Target, a GCN5-related N-acetyltransferase from Bacteroidota (possibly a single domain of it): MSSISFEFCDFENPTHLTKLAELLNMYMADPMGDAPQLSKLQQLRLIDGLANHPSSFVLFQIYDNEVVGLATCFINFSTFKVKPYLNIHDFFVHPEYRGKGLSKSLMQELISISTSRDYCKITLEVREDNVVAQALYSSMGFEECQPNMLFWTKKL

Starting design, a 63-residue minibinder: SQLERDIEEFARRFRRIERRLRRNGGEASPEDEREEDEVVELAYRIIRASGSRRPISEALRLA

Here is the predicted structure of the unmutated complex.
């Protein structure tokens, strides 16, 4: 029957780097990914940036021996809870593999990792118009901050 | 050594291609895409030969 497994990206393994670049490009091209496409040279710089980041990881989701999804995560620190927490920056399952419970399975694994590491919370950002993702996250216990917080940026 | 030559070649190609892409506003022709594929293959060859991505990381930092 179908199998689901997970593997951390090994940044010393070119096969992993190829899959990382492929999936992130696909994510950026997805309407809900909300990012411009990267040249191959920018992809090398992206991989290098993630690999050198002091508190990050990429988790691959494997379905029937195919890498079908990933989560790019940063480990931050909550000064209010005085504990680490996980920020999910990218969360992506290949479109051809959707509808099989794989997004839920990937999030369940991230929750399991975070619990085992004693993190105090998991955070993510989701587009207001991405009702499918919102429904998934809500079903897994994610909710808006109370009171609501605005996400503000300054372009540099 | 061949590894040292490959690292130097990677750095030269990466700098040349990146400068060209910055001048062209980031757009890549089919020929540019082939050159980019080749430099990526060279990077991966270096990682396999050395067992480490550090030579690539250092070349990128200097470019």
């Amino acid at each position: 029957m179908s199998s689901i497994s997970f593997e951390f990206c090994d940044f010393e393994n070119p096969t992993h780097l190829t899959k990382l670049a492929e999936l992130l490009n696909m994510y950026m091209a997805d309407p809900m990914g909300d990012a411009p496409q990267l040249s191959k040279l920018q992809q090398l710089r992206l991989i290098d940036g993630l690999a050198n980041h002091p508190s990050s990881f990429v988790l691959f989701q494997i379905y029937d021996n195919e890498v079908v999804g990933l989560a790019t995560c940063f480990i931050n620190f909550s000064t209010f809870k005085v504990k680490p927490y996980l920020n999910i920056h990218d969360f992506f399952v290949h479109p051809e593999y959707r509808g099989k419970g794989l997004s839920k399975s990937l999030m369940q694994e991230l929750i399991s990792i975070s619990t085992s590491r004693d993190y105090c919370k998991i955070t993510l950002e989701v587009r207001e118009d991405n009702v499918v993702a919102q429904a998934l996250y809500s079903s897994m216990g994610f909710e808006e901050c109370q009171p609501n917080m605005l996400f503000w940026t300054k372009k540099l | 050594s061949q590894l040292e030559r490959d690292i130097e070649e990677f750095a030269r190609r990466f700098r040349r291609i990146e400068r060209r892409l910055r001048r062209n506003g980031g757009e890549a022709s089919p020929e540019d895409e082939r050159e980019e594929d080749e430099v990526v293959e060279l990077a991966y060859r270096i990682i396999r030969a050395s067992g480490s991505r550090r030579p690539i990381s250092e070349a990128l930092r200097l470019a």

The site on the target was largely helical. Leu41 and Leu44 offered a hydrophobic surface flanked by the positive charges of Lys40 and Arg45, with Ser39 on an adjoining loop. A second patch comprised Pro14, Leu17, Ile47 and Ala51, bordered by Phe11 and the polar Glu12, Asp48 and Asn52. The binder's first helix lay against Leu41, Leu44 and Arg45, its second ran from Lys40 to Pro14, and its third faced Asp48 and its neighbours.

All structures and binding outcomes here were computed, not measured. Each step made substitutions in the working design, the best binder predicted up to that point.

## Step 1: position 36

The substitution p.Glu36Asp was predicted to be strongly deleterious. In the binder's second helix, Glu36 had hydrogen-bonded to the backbone of target Lys40 and packed against Lys40 and Leu41. With aspartate, the complex could not be modelled reliably. Aspartate keeps the charge but is one methylene shorter, so lost reach was a plausible cause. The starting sequence remained the working design.

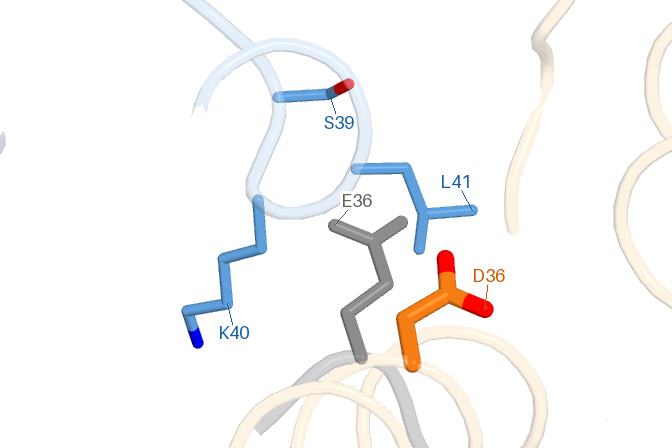
The p.Glu36Asp substitution near target Ser39, Lys40 and Leu41, with the old side chain in gray, the new one in orange and target residues in blue. In every panel, a dashed line is a polar contact in that particular model; a bond that most other predictions lack is treated as absent in the text.

## Step 2: position 21

With p.Leu21Glu, the binder was predicted to bind more tightly. Leu21, in the first helix, had only grazed target Ser39, whereas glutamate formed a hydrogen bond to it. A carboxylate can accept a bond from a hydroxyl group, which probably suited this polar edge better than a hydrocarbon did. Glu21 entered the working design.

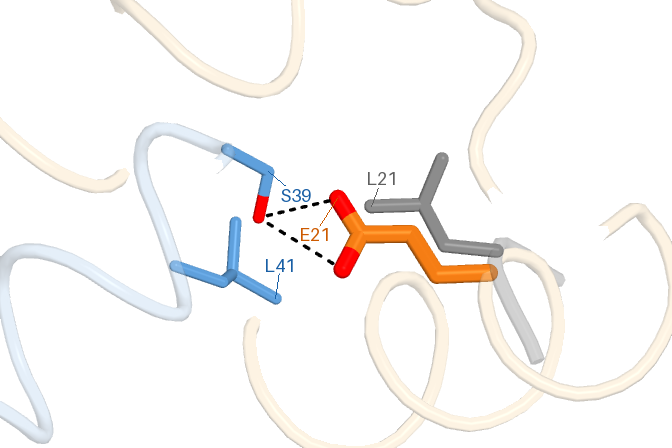
The p.Leu21Glu substitution beside target Ser39 and Leu41.

## Step 3: position 14

The p.Phe14Trp variant came out far behind in the prediction. Tryptophan packed on the same target residues as the first-helix phenylalanine: Leu41, Leu44 and Arg45. Elsewhere, however, binder Glu21 traded its bond to target Ser39 for a salt bridge with Arg45, while binder Glu36 and Val40 lost their packing on target Lys40 and Leu44, respectively. The larger ring may have pushed its neighbours out of place. Phe14 was retained.

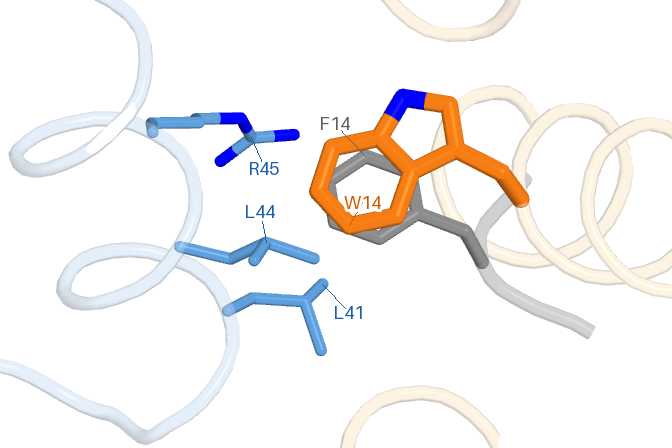
The p.Phe14Trp substitution with target Leu41, Leu44 and Arg45.

## Step 4: position 54

Introducing p.Arg54Phe gave a much poorer predicted binder. Neither side chain at this third-helix position held a consistent contact with the target. The neighbouring binder residue, Arg53, lost its packing on target Glu12 and its hydrogen bond to the backbone of Ala51. This suggested an indirect effect, although the contacts did not reveal its cause. Arg54 stayed.

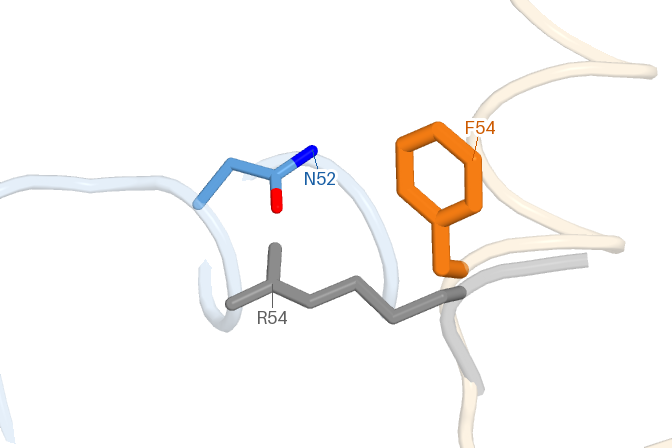
The p.Arg54Phe substitution, shown with target Asn52.

## Step 5: position 17

The substitution p.Ile17Ala was predicted to be beneficial. Alanine still packed on target Leu41 from the first helix, as isoleucine had, and binder Glu21, one turn along, now packed there too. Trimming the branched side chain may have allowed the helix to settle more closely around the leucine. Ala17 was carried forward.

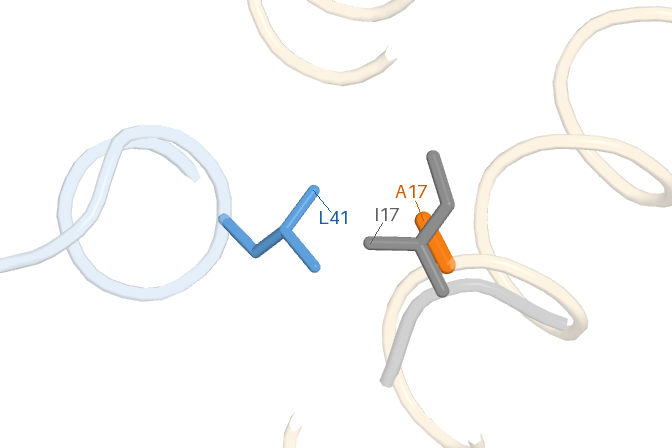
The p.Ile17Ala substitution next to target Leu41.

## Step 6: positions 15, 36, 39 and 53

Together, p.Arg15Lys, p.Glu36Gln, p.Val39Ile and p.Arg53Phe came out ahead in the prediction. Binder position 15 had no lasting target contact with either residue. Gln36 kept the packing on target Lys40 and Leu41 and restored the hydrogen bond to the Lys40 backbone, which Glu36 had by then lost. Also in the second helix, Ile39 packed on target Leu41, where the smaller valine had only brushed Leu41 and Leu44.

The greatest chemical change was in the third helix. Binder Arg53 had formed salt bridges with target Glu12 and Asp48, hydrogen-bonded to Glu12, Ala51 and Asn52, and packed on Phe11, Glu12 and Ala51. Phe53 instead packed on target Leu17, Ile47, Asp48 and Ala51. Covering this largely nonpolar patch may have compensated for the lost polar bonds, but no single substitution could be credited. All four joined the working design.

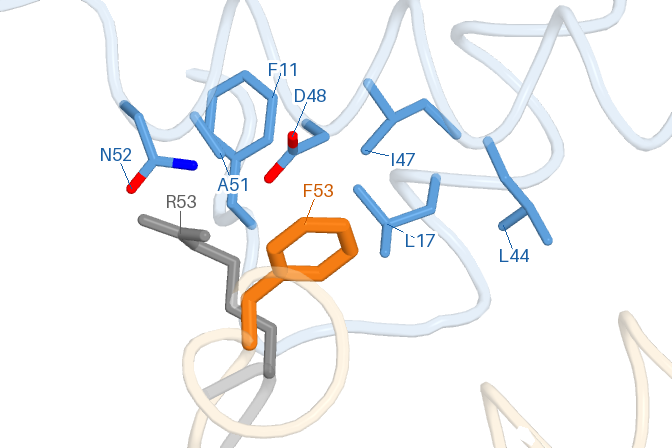
The p.Arg53Phe substitution among target Phe11, Leu17, Leu44, Ile47, Asp48, Ala51 and Asn52.

## Step 7: position 60

A binder carrying p.Leu60Asn was predicted to bind more weakly. Leu60, in the third helix, had packed on target Asp48 and hydrogen-bonded through its own backbone to Arg45. Asparagine made only glancing contact with target Leu44, Arg45 and Asp48. Leucine's shape and nonpolar bulk probably helped seat this end of the helix, and Leu60 was kept.

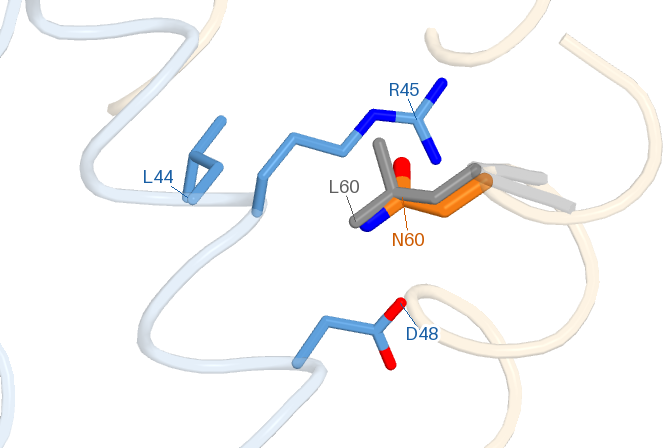
The p.Leu60Asn substitution facing target Leu44, Arg45 and Asp48.

## Step 8: position 18

The charge reversal p.Glu18Arg was predicted to be deleterious. Glu18, in the binder's first helix, had formed a salt bridge with target Arg45. Arginine removed that bridge and placed two positive charges close together, so repulsion was a likely contributor. The working design kept Glu18.

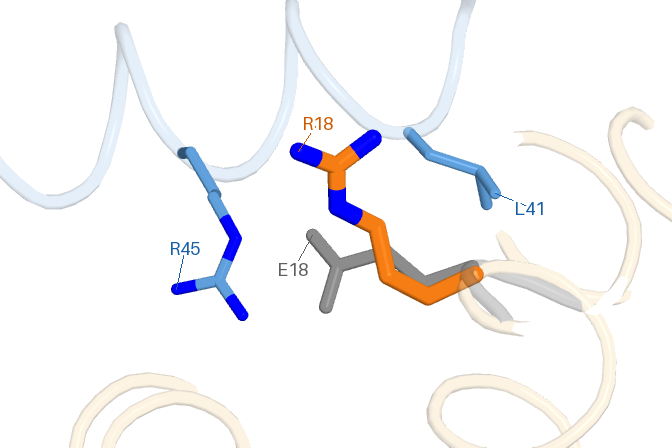
The p.Glu18Arg substitution near target Leu41 and Arg45.

## Step 9: position 53

The substitution p.Phe53Met left predicted binding about the same. Methionine preserved the packing on target Ile47 and Asp48 but gave up Leu17 and Ala51. Meanwhile, binder Ala43 and Leu60 gained packing on target Leu44 and Arg45, respectively. A flexible hydrophobic chain apparently served about as well as a ring, but without a gain, Phe53 remained.

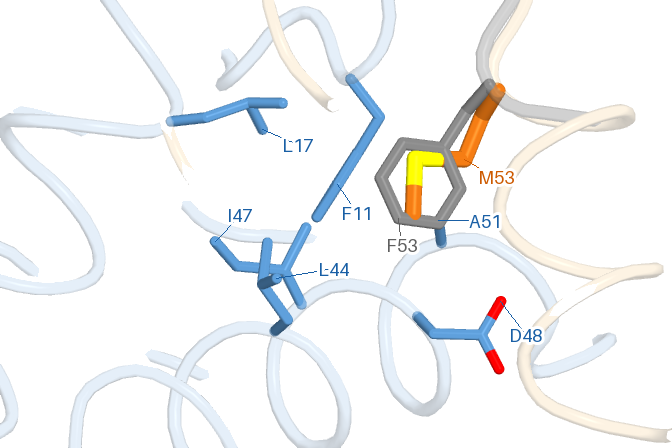
The p.Phe53Met substitution with target Phe11, Leu17, Leu44, Ile47, Asp48 and Ala51.

## Step 10: positions 18, 43, 52 and 60

Combining p.Glu18Ser, p.Ala43Ser, p.Ser52Asp and p.Leu60Met produced a poorer predicted binder. The short Ser18 lost the salt bridge to target Arg45, and Ser43, like alanine, scarcely reached target Leu44. Asp52, in a binder loop, brought a negative charge close to target Glu12. Met60 packed on target Leu44 and Asp48 but lacked the backbone bond to Arg45. Binder Tyr44 gained a hydrogen bond to target Thr18. The lost bonds and the repulsion could each have contributed, and the whole set was discarded.

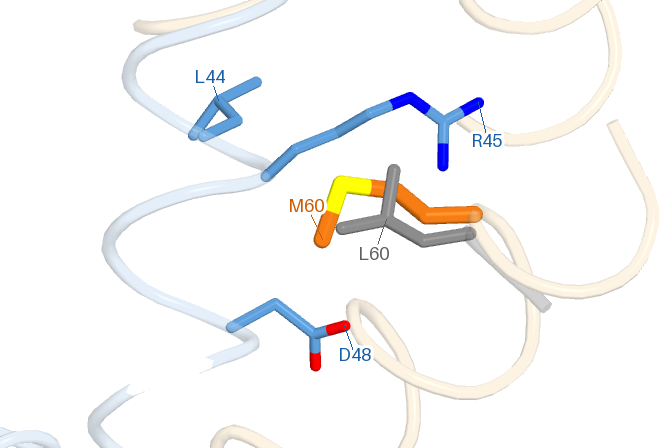
The p.Leu60Met substitution beside target Leu44, Arg45 and Asp48.

## Step 11: position 14

In the prediction, p.Phe14Leu was neutral. Leucine only skimmed target Leu41, giving up the ring's packing on Leu41, Leu44 and Arg45. Binder Glu18 took over from Glu21 in packing on target Leu41, and binder Leu60 gained packing on Arg45. Set beside the tryptophan result, this suggested that the position tolerated less bulk more readily than more. The working design retained Phe14.

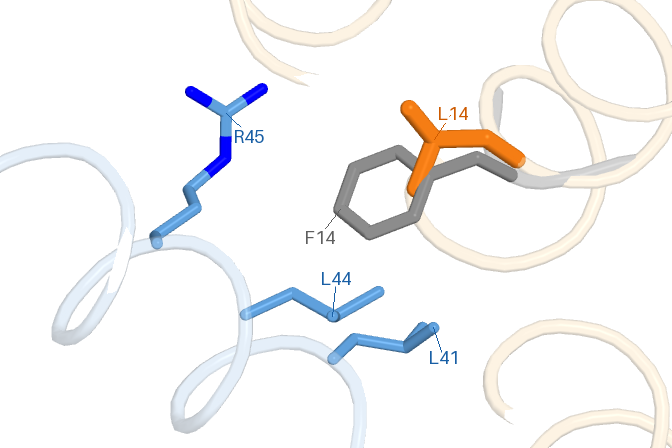
The p.Phe14Leu substitution with target Leu41, Leu44 and Arg45.

## Step 12: position 37

With p.Asp37Glu, predicted binding was essentially unchanged. Asp37, in the second helix, had formed a salt bridge with target Lys40, which the longer glutamate hardly contacted. The bridge therefore seemed to contribute little, as is common for ion pairs exposed to water. Asp37 was left in place.

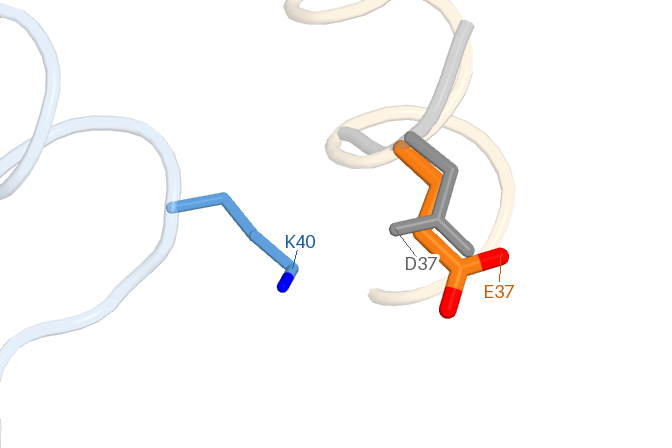
The p.Asp37Glu substitution next to target Lys40.

## Step 13: positions 14, 44, 54 and 60

The variant bearing p.Phe14Tyr, p.Tyr44Phe, p.Arg54Ala and p.Leu60Arg was predicted to bind far more weakly. Tyr14 packed on target Leu41 and Leu44 but no longer on Arg45, which formed a salt bridge with binder Glu21. Binder Phe44 kept tyrosine's packing on target Pro14 and Leu17, and Ala54, like arginine, had no stable target contact.

Arg60 packed on target Arg45 and Asp48 and formed a salt bridge with the latter, but it lost the backbone bond and set its charge beside that of Arg45. Positions 14, 54 and 60 had each been sensitive alone, so the cause could not be assigned. None of the substitutions was kept.

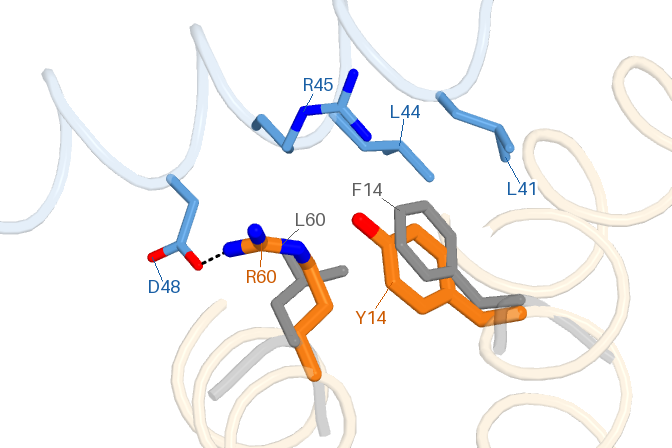
The p.Phe14Tyr and p.Leu60Arg substitutions with target Leu41, Leu44, Arg45 and Asp48.

## Step 14: positions 10, 18, 47 and 51

Taken together, p.Phe10Ile, p.Glu18Met, p.Ile47Met and p.Gly51Gln came out well behind in the prediction, a large setback. In the first helix, Ile10 lost phenylalanine's packing on target Leu44, and Met18 exchanged the Arg45 salt bridge for packing on Leu41. In the second helix, Met47 packed on target Pro14 and Leu17 instead of Glu12 and Pro14. The loop residue Gln51, like glycine, only grazed target Glu12.

Elsewhere, binder Gln36 lost its bond to the target Lys40 backbone, and binder Val40 its packing on Leu44. Binder Tyr44 left target Leu17 and hydrogen-bonded to Thr18, while binder Leu60 gained packing on Leu44. Such scattered changes suggested a shifted interface that could not be traced to one substitution. The working design was unchanged.

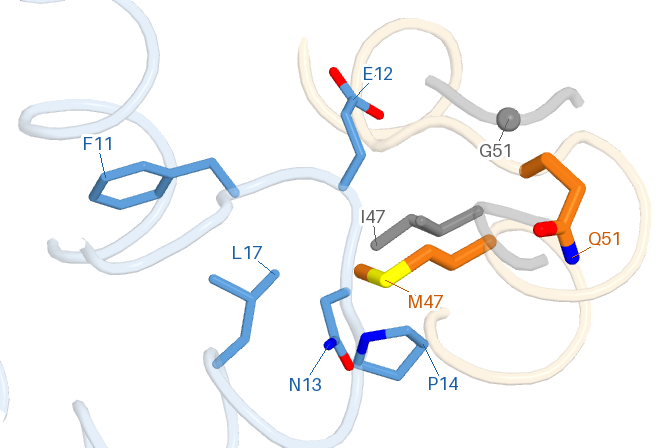
The p.Ile47Met and p.Gly51Gln substitutions near target Phe11, Glu12, Asn13, Pro14 and Leu17.

## Step 15: position 18

The substitution p.Glu18Gln was predicted to be neutral. Glutamine replaced the salt bridge to target Arg45 with a hydrogen bond. Since arginine had been deleterious here, a polar partner of suitable length seemed sufficient, with or without a negative charge. Glu18 stayed in the working design.

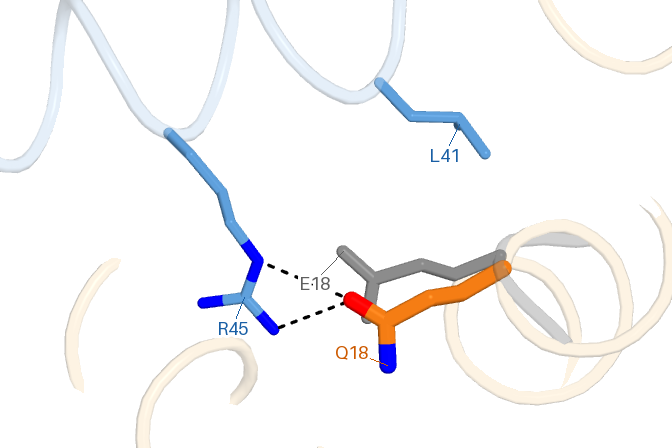
The p.Glu18Gln substitution beside target Leu41 and Arg45.

## Step 16: positions 48, 51, 52 and 63

The combination of p.Arg48Met, p.Gly51Leu, p.Ser52Lys and p.Ala63Glu came out behind in the prediction. Binder Met48 packed on target Pro14 from the second helix, as arginine had. The loop residues Leu51 and Lys52 remained at the fringe of target Glu12, and the terminal Glu63 lost alanine's faint contact with target Arg45. Binder Arg61 gained a salt bridge with target Asp48. These contacts did not explain the decline, and the set was not adopted.

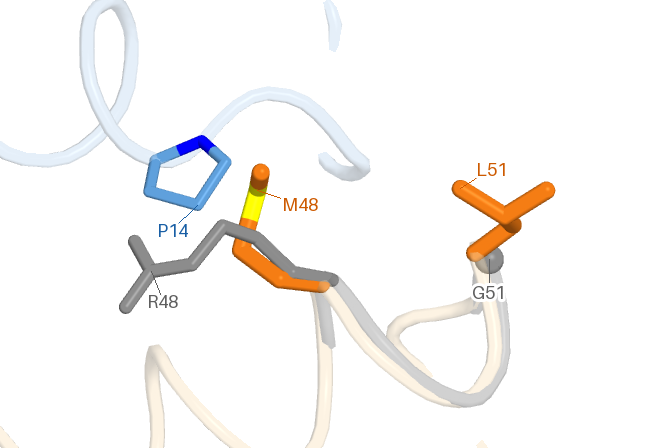
The p.Arg48Met and p.Gly51Leu substitutions with target Pro14.

## The final design

The best design was the one reached in step 6: SQLERDIEEFARRFKRAERRERRNGGEASPEDEREQDEIVELAYRIIRASGSFRPISEALRLA

It carried p.Arg15Lys, p.Ile17Ala, p.Leu21Glu, p.Glu36Gln, p.Val39Ile and p.Arg53Phe. It was predicted to bind far more tightly than the starting design, and its interface was modelled with confidence.

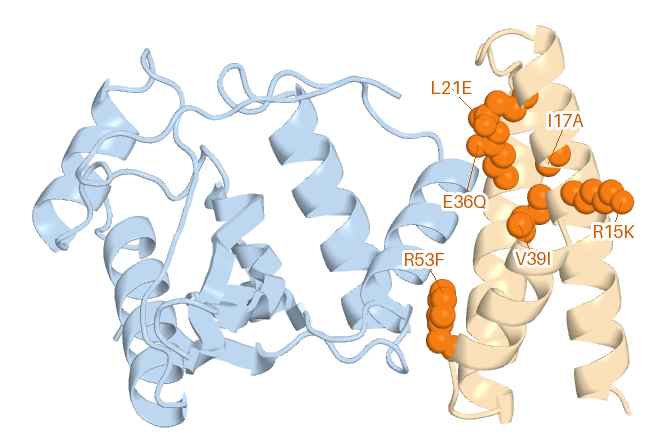
The final complex, with the target in pale blue, the binder in pale orange and side chains that differ from the start as orange spheres.

## What the predictions favored

The predictions favored close-fitting nonpolar side chains over the target's two hydrophobic patches. Binder Phe10, Phe14, Ala17, Ile39 and Val40 covered target Leu41 and Leu44, with a small residue preferred at position 17 and either phenylalanine or leucine accepted at 14. Binder Tyr44, Ile47 and Arg48 lay against target Pro14. Phenylalanine or methionine served at binder position 53, beside target Ile47 and Asp48.

Around these patches, the predictions favored polar groups with enough reach: binder Glu21 for target Ser39, glutamate or glutamine at position 18 for Arg45, and a side chain as long as glutamine at position 36 for the Lys40 backbone. Binder Ser57 hydrogen-bonded to target Asp48 and Asn52, though it was never varied. Every variant that replaced binder Leu60 or Arg54 fell behind, even though Arg54 had no steady target contact.

The clearest things to avoid, on these predictions, were tryptophan at binder position 14, aspartate at 36, phenylalanine at 54, asparagine at 60, and a positive charge at 18 facing target Arg45.